# A nanobody against a thioredoxin family protein

The starting design was a 117-residue nanobody that sat against a thioredoxin family protein from Apilactobacillus xinyiensis, using its three CDR loops and part of its framework. All structures and binding outcomes described here were computed, and none was measured.

Target sequence: MNKFIEINDENFKEHTSNGYVLVDFRADWCPPCLMMNSVMEKVIDNTDFNDIKFLSVNIDKNNEVANEHDISSIPTFLLMKDGKIMNRLTGLQTTKNMSNVLYDLIK

Starting nanobody: QVQLQESGGGLVQPGGSLRLSCAASGSIANVAYVGWYRQAPGKQREPVAISESEDFTLYAEPVKGRFTISRDNAQNKVYLQMNSLKPEDTAVYYCWLQLSPRRPPSWGQGTQVTVSS

This is the structural model for those sequences.
């Protein structure tokens, strides 16, 4: 079972340089981020996505990574492959749309 | 700073309906998000419904198909229509509004909903 791993300014590059990665930029006060927890639980339970590393970044604690990637709204999801940004989703996402974008990432 | 005031809570029998209203002190036409959450006795607060725009809403699984969020931008009000109410829906319901997707939300004071025979 995949879990979100919280990362920070210090280890972001280490965790995102290889393979398929989804990074959820969020904050503790963020109601839309809280709603997305349910969506992402369903996404993570899909075994087709077992090769995807699911990461989160708290933007209040990690200004450098957030600024470097121009995170101007939350939630923001960066989809990466081998250190390169392949797609960016901002705001609320349905389980269907998130899944479709992740299928595109791993194909 | 926008102030929010909920109303419409009360005591209702299982299977009944209630409509919650949330009056905002300012315009809601261009806000990033509006929504509802609830907190039952002894539990952590949980999301109920959220609207990003008039055409995009999400609901928590326990209420999906039974609750509907809507808004009236002309009157600066947010609504939560609650149908087929169950005892498990008993909680204080809070509306919230987020003017900017980068800043914390404003919260209302809450309105009590009690579902009991």
């Amino acid at each position: 079972m995949n879990k979100f791993i919280e990362i920070n300014d210090e280890n972001f590059k280490e965790h995102t340089s290889n393979g398929y990665v989804l990074v959820d930029f969020r904050a503790d006060w963020c109601p839309p981020c809280l709603m997305m927890n349910s969506v992402m639980e369903k996404v993570i339970d899909n075994t087709d996505f077992n090769d995807i590393k699911f990461l989160s970044v708290n933007i209040d604690k990690n200004n450098e990574v957030a600024n470097e990637h121009d995170i101007s709204s939350i939630p923001t999801f960066l989809l990466m492959k081998d250190g390169k940004i392949m797609n960016r989703l901002t705001g609320l996402q349905t389980t269907k749309n998130m899944s479709n974008v992740l299928y595109d990432l791993i194909k | 700073q926008v102030q929010l005031q909920e109303s419409g809570g009360g005591l209702v029998q299982p299977g009944g309906s209630l409509r919650l209203s949330c009056a905002a002190s300012g315009s809601i036409a261009n806000v990033a998000y509006v929504g509802w959450y609830r907190q039952a006795p002894g539990k952590q607060r949980e999301p109920v419904a959220i609207s990003e725009s008039e055409d995009f809403t999400l609901y928590a699984e326990p209420v999906k198909g039974r609750f509907t969020i809507s808004r009236d931008n002309a009157q600066n009000k947010v609504y939560l229509q609650m149908n087929s109410l169950k005892p498990e829906d008993t909680a204080v319901y809070y509306c919230w509004l987020q003017l900017s997707p980068r800043r914390p939300p404003s919260w209302g004071q809450g309105t009590q909903v009690t579902v009991s025979s």

Numbering runs sequentially along each chain and follows no antibody scheme. Target residues are marked as such, and all others belong to the nanobody.

Y33 in CDR1 and I50, F56 and L58 in CDR2 covered a largely hydrophobic patch around target P32, M35 and L92. CDR3 reached from target W29 and P31 to the target's S72–I74 loop. In the framework, P47 and W107 lay against the helix carrying target P31, and E61 formed a salt bridge with target K42.

Each mutant was made from, and compared with, the best design so far, called the incumbent. Its mutations were carried forward only if it took the incumbent's place.

## CDR2 and the contacts around target P31 and L92

Mutant 1 combined F56A and R103Y. F56 had rested on target L92, Q93 and T94, while R103 in CDR3 only grazed target W29. The mutant underperformed in silico. A56 made no lasting contact and Y103 stayed peripheral, so the missing aromatic ring was the likelier cause.

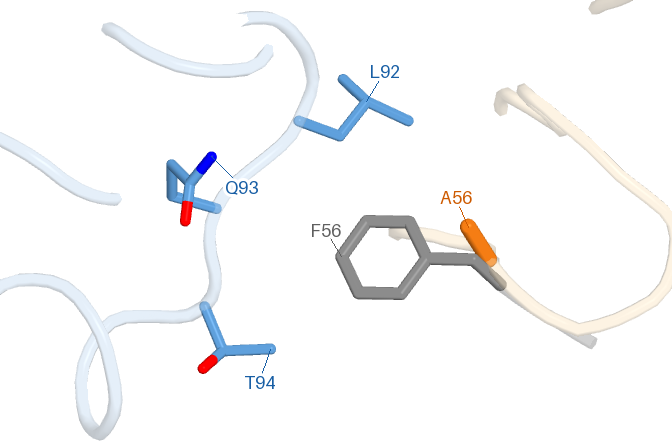
F56A beside target L92, Q93 and T94, with the old side chain in gray, the new one in orange and target residues in blue. Each close-up shows one of several predicted models, with close polar atoms joined by dashes; a bond that most other predictions lack is treated as absent in the text.

Mutant 2 carried E52L and P105K. E52 in CDR2 had brushed target G91 and L92, and P105 in CDR3 had lain against target P31. Predicted binding was greatly reduced. No reliable complex emerged, leaving no new contacts to examine, though a flexible, charged lysine may have been a poor substitute for a ring against a ring.

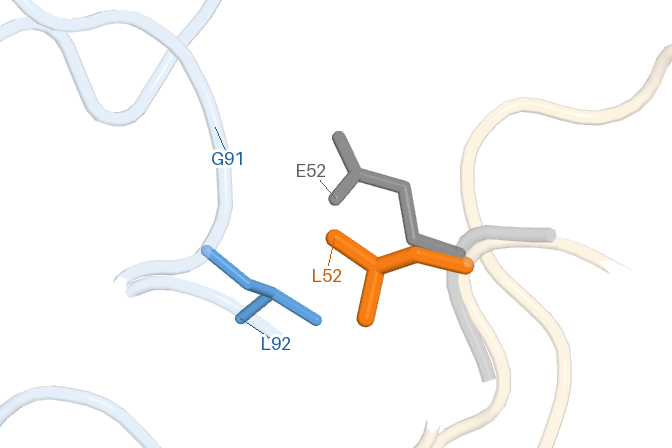
E52L near target G91 and L92, with the mutant laid onto the earlier design's pose.

Mutant 3 paired Y33A with E52T, replacing the ring that touched target P32 and L92 and the glutamate at the edge of target G91 and L92. It was a far poorer predicted binder, and its position on the target was uncertain. Alanine probably left the hydrophobic patch partly uncovered, although threonine could also have contributed.

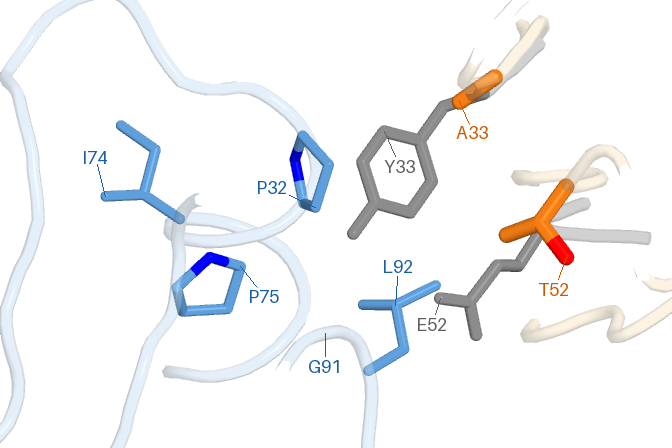
Y33A and E52T with target P32, I74, P75, G91 and L92.

Mutant 4 introduced I50R, P104H and P105L. I50 had nestled among target P32, M35 and L92, while the two CDR3 prolines met target W29 and P31, respectively. These mutations were predicted to impair binding severely, and no dependable pose was found. Burying a charge among nonpolar groups is costly, and losing the prolines may also have loosened the loop.

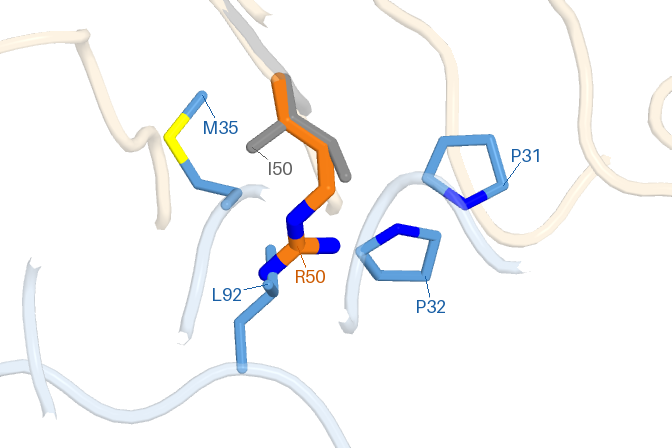
I50R among target P31, P32, M35 and L92, with the mutant overlaid on the earlier design's pose.

Mutant 5 made the mutations I50Y, facing target P32, M35 and L92, and P105W, facing target P31. It underperformed by a wide margin in silico and could not be placed with confidence. Either aromatic side chain may have been too bulky for the space.

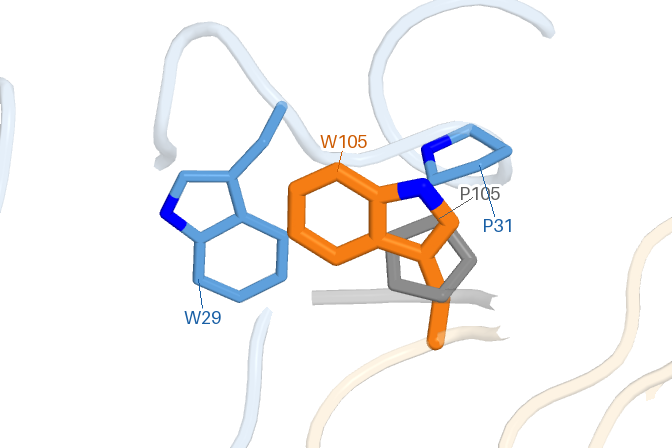
P105W beside target W29 and P31, with the mutant superimposed on the earlier design's pose.

Mutant 6 changed CDR3 with R102V and P105D, at positions that had touched target S72 and P31, respectively. It was predicted to bind much more weakly, with no trustworthy arrangement of the two proteins. Valine may have lacked reach, and aspartate was probably ill suited to a nonpolar proline ring.

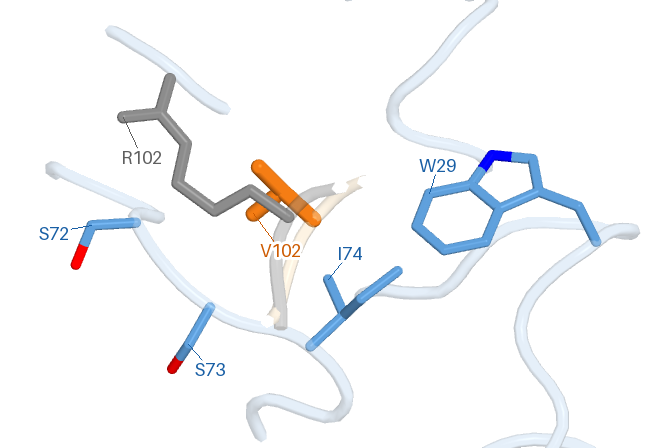
R102V with target W29, S72, S73 and I74.

Mutant 7 changed CDR2 with E52Q and Y59N. E52 had only skimmed target G91 and L92, as Y59 had target M35. Predicted binding improved, and this mutant became the incumbent. Q52 settled against target L92 and hydrogen-bonded to its backbone, while N59 stayed marginal and P47 lost contact with target M35. A neutral amide plausibly suited this uncharged loop, though neither mutation was tested alone.

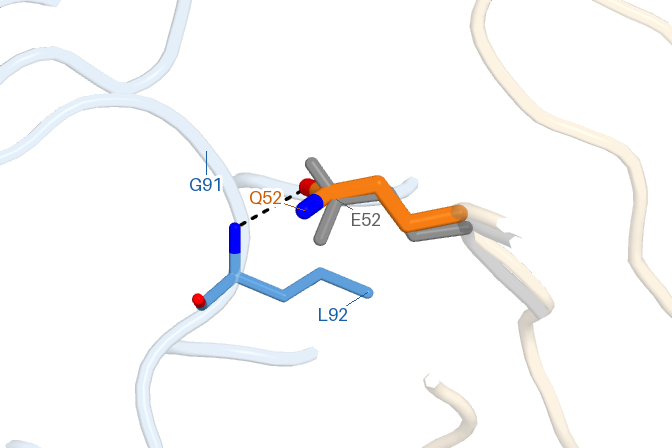
E52Q beside target G91 and L92.

## CDR3, the target's S72–I74 loop and the neighboring patch

Mutant 8 combined L58T and P101L. L58 had covered target M35 and L92. P101 in CDR3 had touched target S73 and formed a backbone-to-backbone hydrogen bond with target I74. Predicted binding fell sharply, and the model gave no convincing complex. Threonine offered less hydrophobic surface, and leucine may have disturbed the loop's approach.

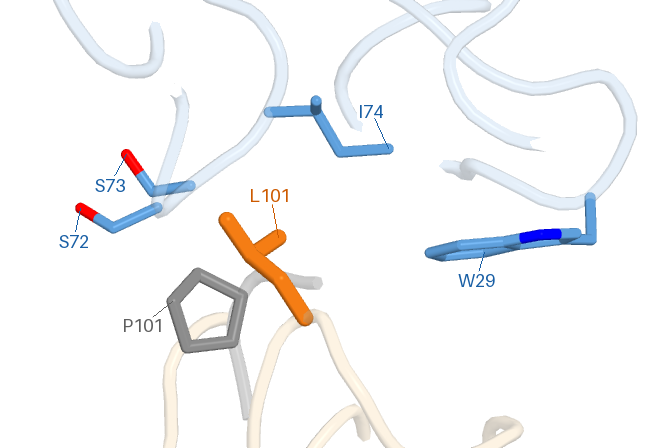
P101L near target W29, S72, S73 and I74, with the mutant laid onto the earlier design's pose.

Mutant 9 carried I50T and P105D, altering the residue among target P32, M35 and L92 and the one against target P31. It was a much poorer predicted binder. T50 retained only target L92, D105 hardly reached target W29 and P31, and P101 lost its backbone bond to target I74. Added contacts from P47 and Q52 apparently could not offset these losses.

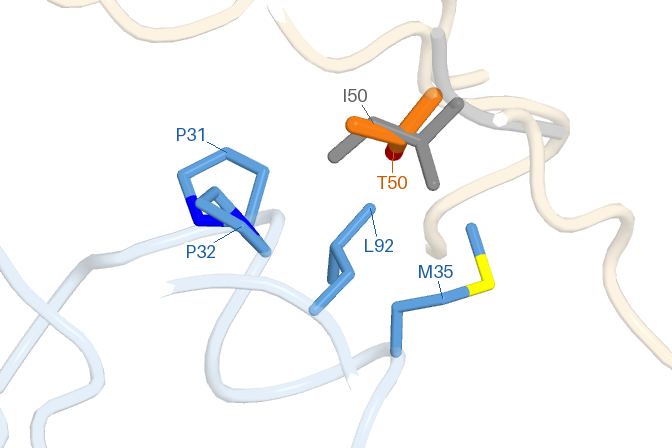
I50T with target P31, P32, M35 and L92.

Mutant 10 introduced P101G, R102L and P104R. In the incumbent, P101 met target S73 and I74, R102 touched target I59 and S72 and bonded to the backbone of target I71, and P104 rested on target W29. The mutant outperformed the incumbent in silico and replaced it.

L102 spread across target I59, S72, S73 and I74, R104 kept the contact with target W29, and G101 made only glancing contact. Elsewhere, framework Y37 gained a hydrogen bond to the backbone of target P31, while P47 and W96 regained target M35 and P32, respectively. Glycine's flexibility may have let leucine settle against the two target isoleucines, but the credit belonged to the mutations as a set.

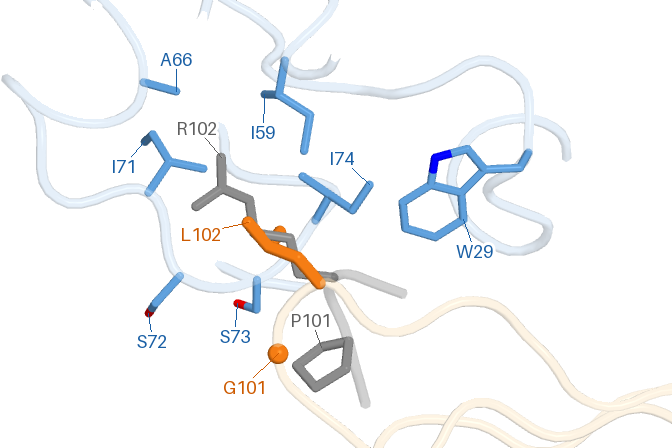
R102L and P101G with target W29, I59, A66 and I71 through I74.

## CDR1 and CDR3 around target W29, P31 and P32

Mutant 11 paired Y33A with the reversion Q52E. Y33 touched target P32 and L92 and by now also hydrogen-bonded to the backbone of target I74, while Q52 held target L92. Predicted binding was reduced. A33 scarcely reached target P32, and Y37 lost its bond to target P31. E52 kept the backbone bond to target L92, so that bond did not require glutamine, and the missing tyrosine was the likelier problem.

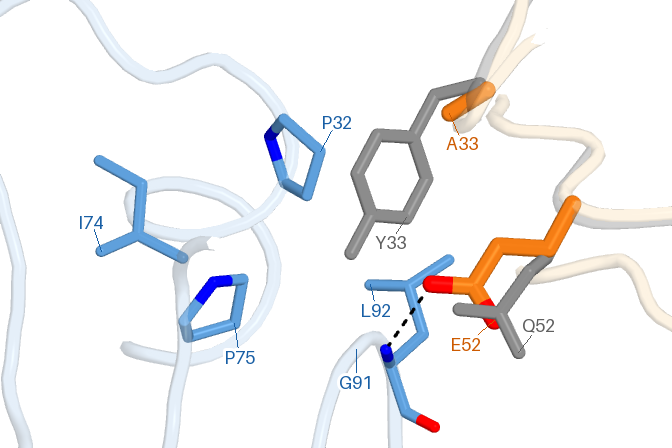
Y33A and Q52E with target P32, I74, P75, G91 and L92.

Mutant 12 combined Y33L and R103V. The tyrosine had linked target P32, I74 and L92, whereas the arginine merely brushed target W29. The pair was predicted to impair binding greatly. L33 kept only target P32, Y37 lost its hydrogen bond, and W96 in CDR3 parted from target P32, although R104 gained a salt bridge with target D60. Hydrophobicity alone seemed insufficient at position 33, since leucine lacks tyrosine's length and hydroxyl.

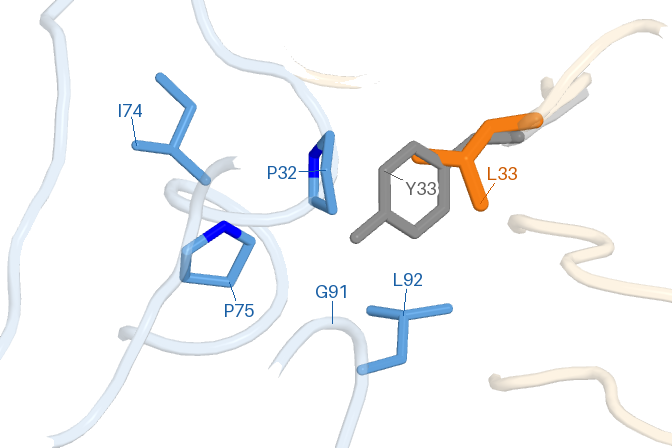
Y33L with target P32, I74, P75, G91 and L92.

Mutant 13 carried W96I and R104S. W96 had spanned target P31 and P32, and R104 had leaned on target W29. This design was predicted to bind far more weakly. I96 reached only target P31, S104 nearly lost target W29, and target P31 exchanged its contact with W107 for one with I50. The smaller side chains probably covered these target rings too thinly.

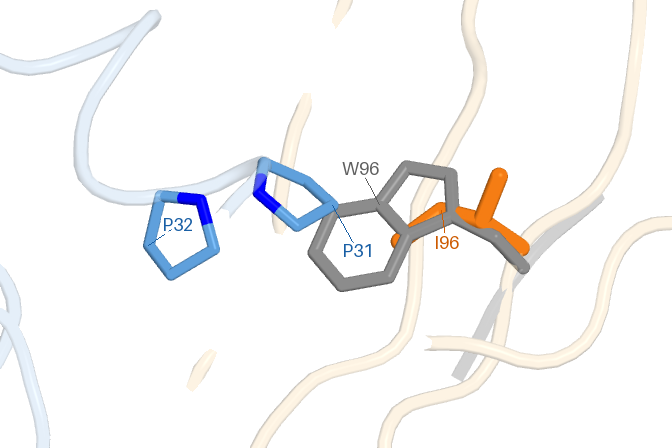
W96I beside target P31 and P32.

Mutant 14 introduced Y33T and P105M. Y33 had engaged target P32, I74 and L92, and P105 now lay against both target W29 and P31. The mutant underperformed heavily in silico. M105 preserved the proline's contacts, but T33 only grazed target P32, and Y37 came away from target P31 and L34. Gains elsewhere, including a bond from Q98 to the backbone of target I74, did not compensate. The contacts again suggested a cost to shortening position 33.

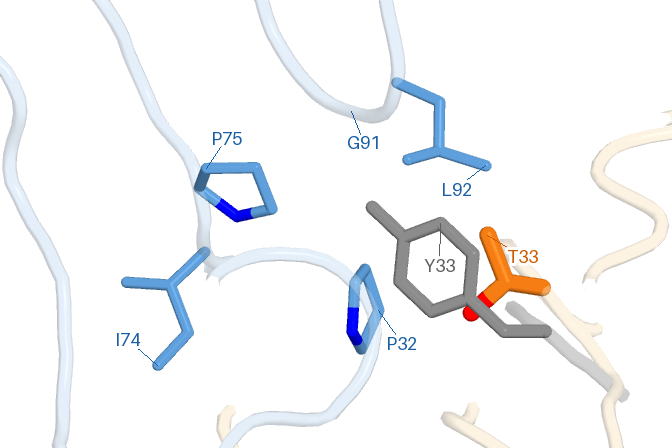
Y33T with target P32, I74, P75, G91 and L92.

## The CDR3 and CDR2 flanks

Mutant 15 combined L102V and R104E. L102 had covered target I59 and S72 through I74, and R104 had touched target W29. Predicted binding dropped steeply. Neither new residue kept a stable contact and Y37 lost its hydrogen bond, although R103 paired with target D60 and W107 reached target W29. Valine was probably too short, and glutamate may have been repelled by target D60.

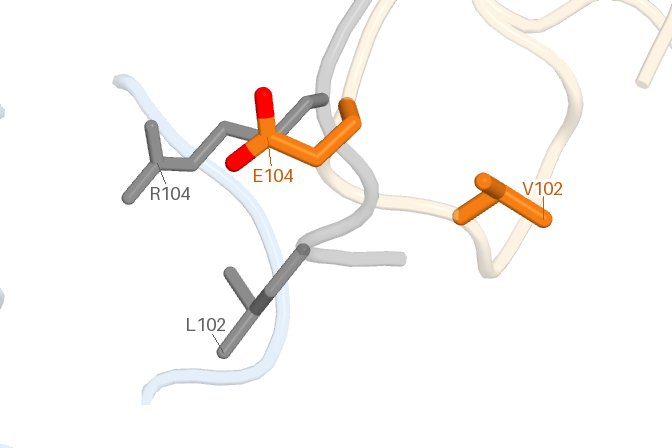
L102V and R104E, with the old binder laid onto the new pose and no target residue close enough to be drawn.

Mutant 16 paired L58T with G101S. L58 had rested on target M35 and L92, while G101 skimmed the target's S72–I74 loop. The result was a far poorer predicted binder. S101 touched target S73 and bonded to the backbone of target I74. However, T58 and Q52 lost their packing against target L92, F56 left target T94, and Y37 lost its hydrogen bond. Loosening CDR2 probably cost more than serine supplied.

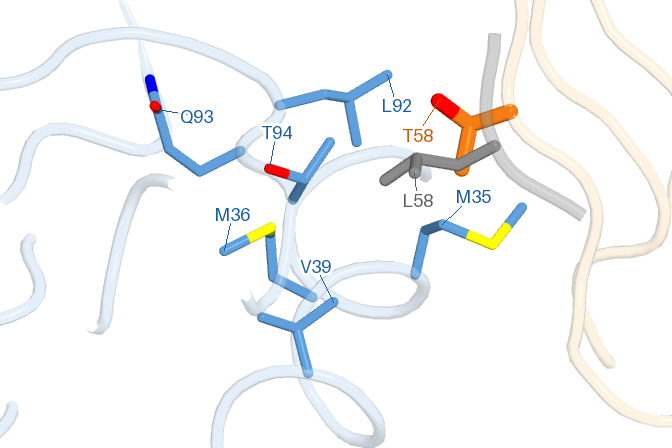
L58T with target M35, M36, V39, L92, Q93 and T94.

Mutant 17 carried S53N and R103S. S53 in CDR2 had made no consistent contact, and R103 had only brushed target W29. The mutant was predicted to bind more tightly and became the incumbent. Neither new side chain gained a contact, so their own contacts did not explain the result. Elsewhere, R104 formed a salt bridge with target D60, and framework K64 no longer sat near the like charge of target K42. Removing the adjacent arginine may have helped R104 reorient.

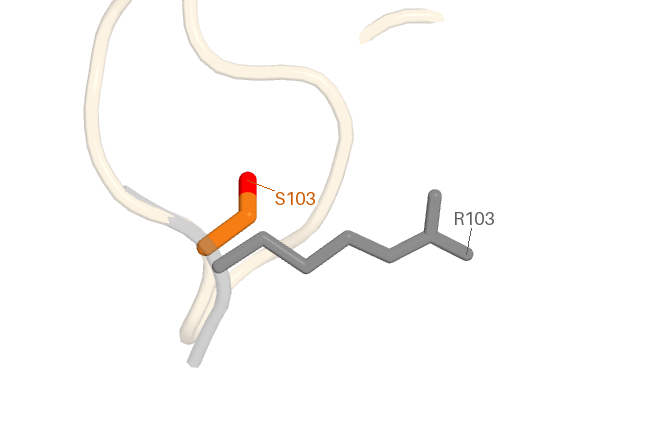
R103S, with no target residue close enough to be drawn.

## The interface as a whole

Mutant 17 was the best design overall and a far better predicted binder than the start. It carried E52Q, S53N, Y59N, P101G, R102L, R103S and P104R.

Final nanobody: QVQLQESGGGLVQPGGSLRLSCAASGSIANVAYVGWYRQAPGKQREPVAISQNEDFTLNAEPVKGRFTISRDNAQNKVYLQMNSLKPEDTAVYYCWLQLSGLSRPSWGQGTQVTVSS

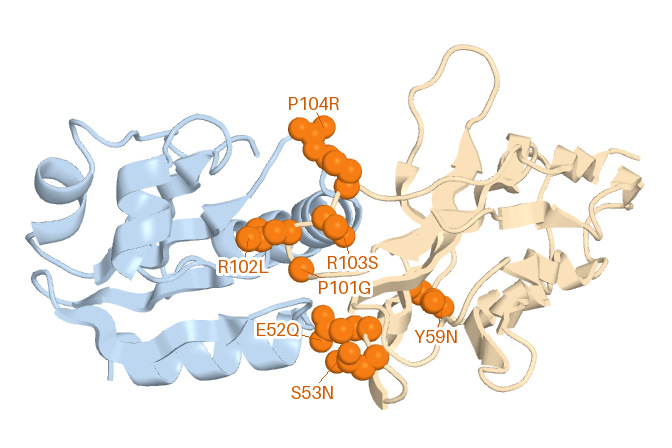
The whole final complex, with the target in pale blue, the binder in pale orange and side chains that differ from the start as orange spheres.

Because every mutant changed several residues, preferences at single positions remained inferences. The predictions favored hydrophobic cover around target P32, M35 and L92, supplied by aliphatic I50 and L58 and aromatic Y33 and F56. They also favored rings against target P31, supplied by Y37, W96, P105 and W107. Hydrogen bonds to the target's backbone accompanied this packing in the final model: Y33 and the G101 backbone to target I74, Y37 to target P31, and Q52 to target L92.

In CDR3, the favored combination was glycine at 101, leucine at 102 to reach the target's S72–I74 loop, and arginine at 104 to lie on target W29 and pair with target D60. Charge fitted where it had an opposite partner, as E61 did in target K42, while positions 53, 59 and 103 accepted small polar residues.

The predictions disfavored designs that shrank Y33, F56, L58, W96 or L102, put a polar or bulky residue at 50, replaced P105, or made position 104 short or acidic. A new hydrogen bond or salt bridge elsewhere did not rescue designs that gave up this packing.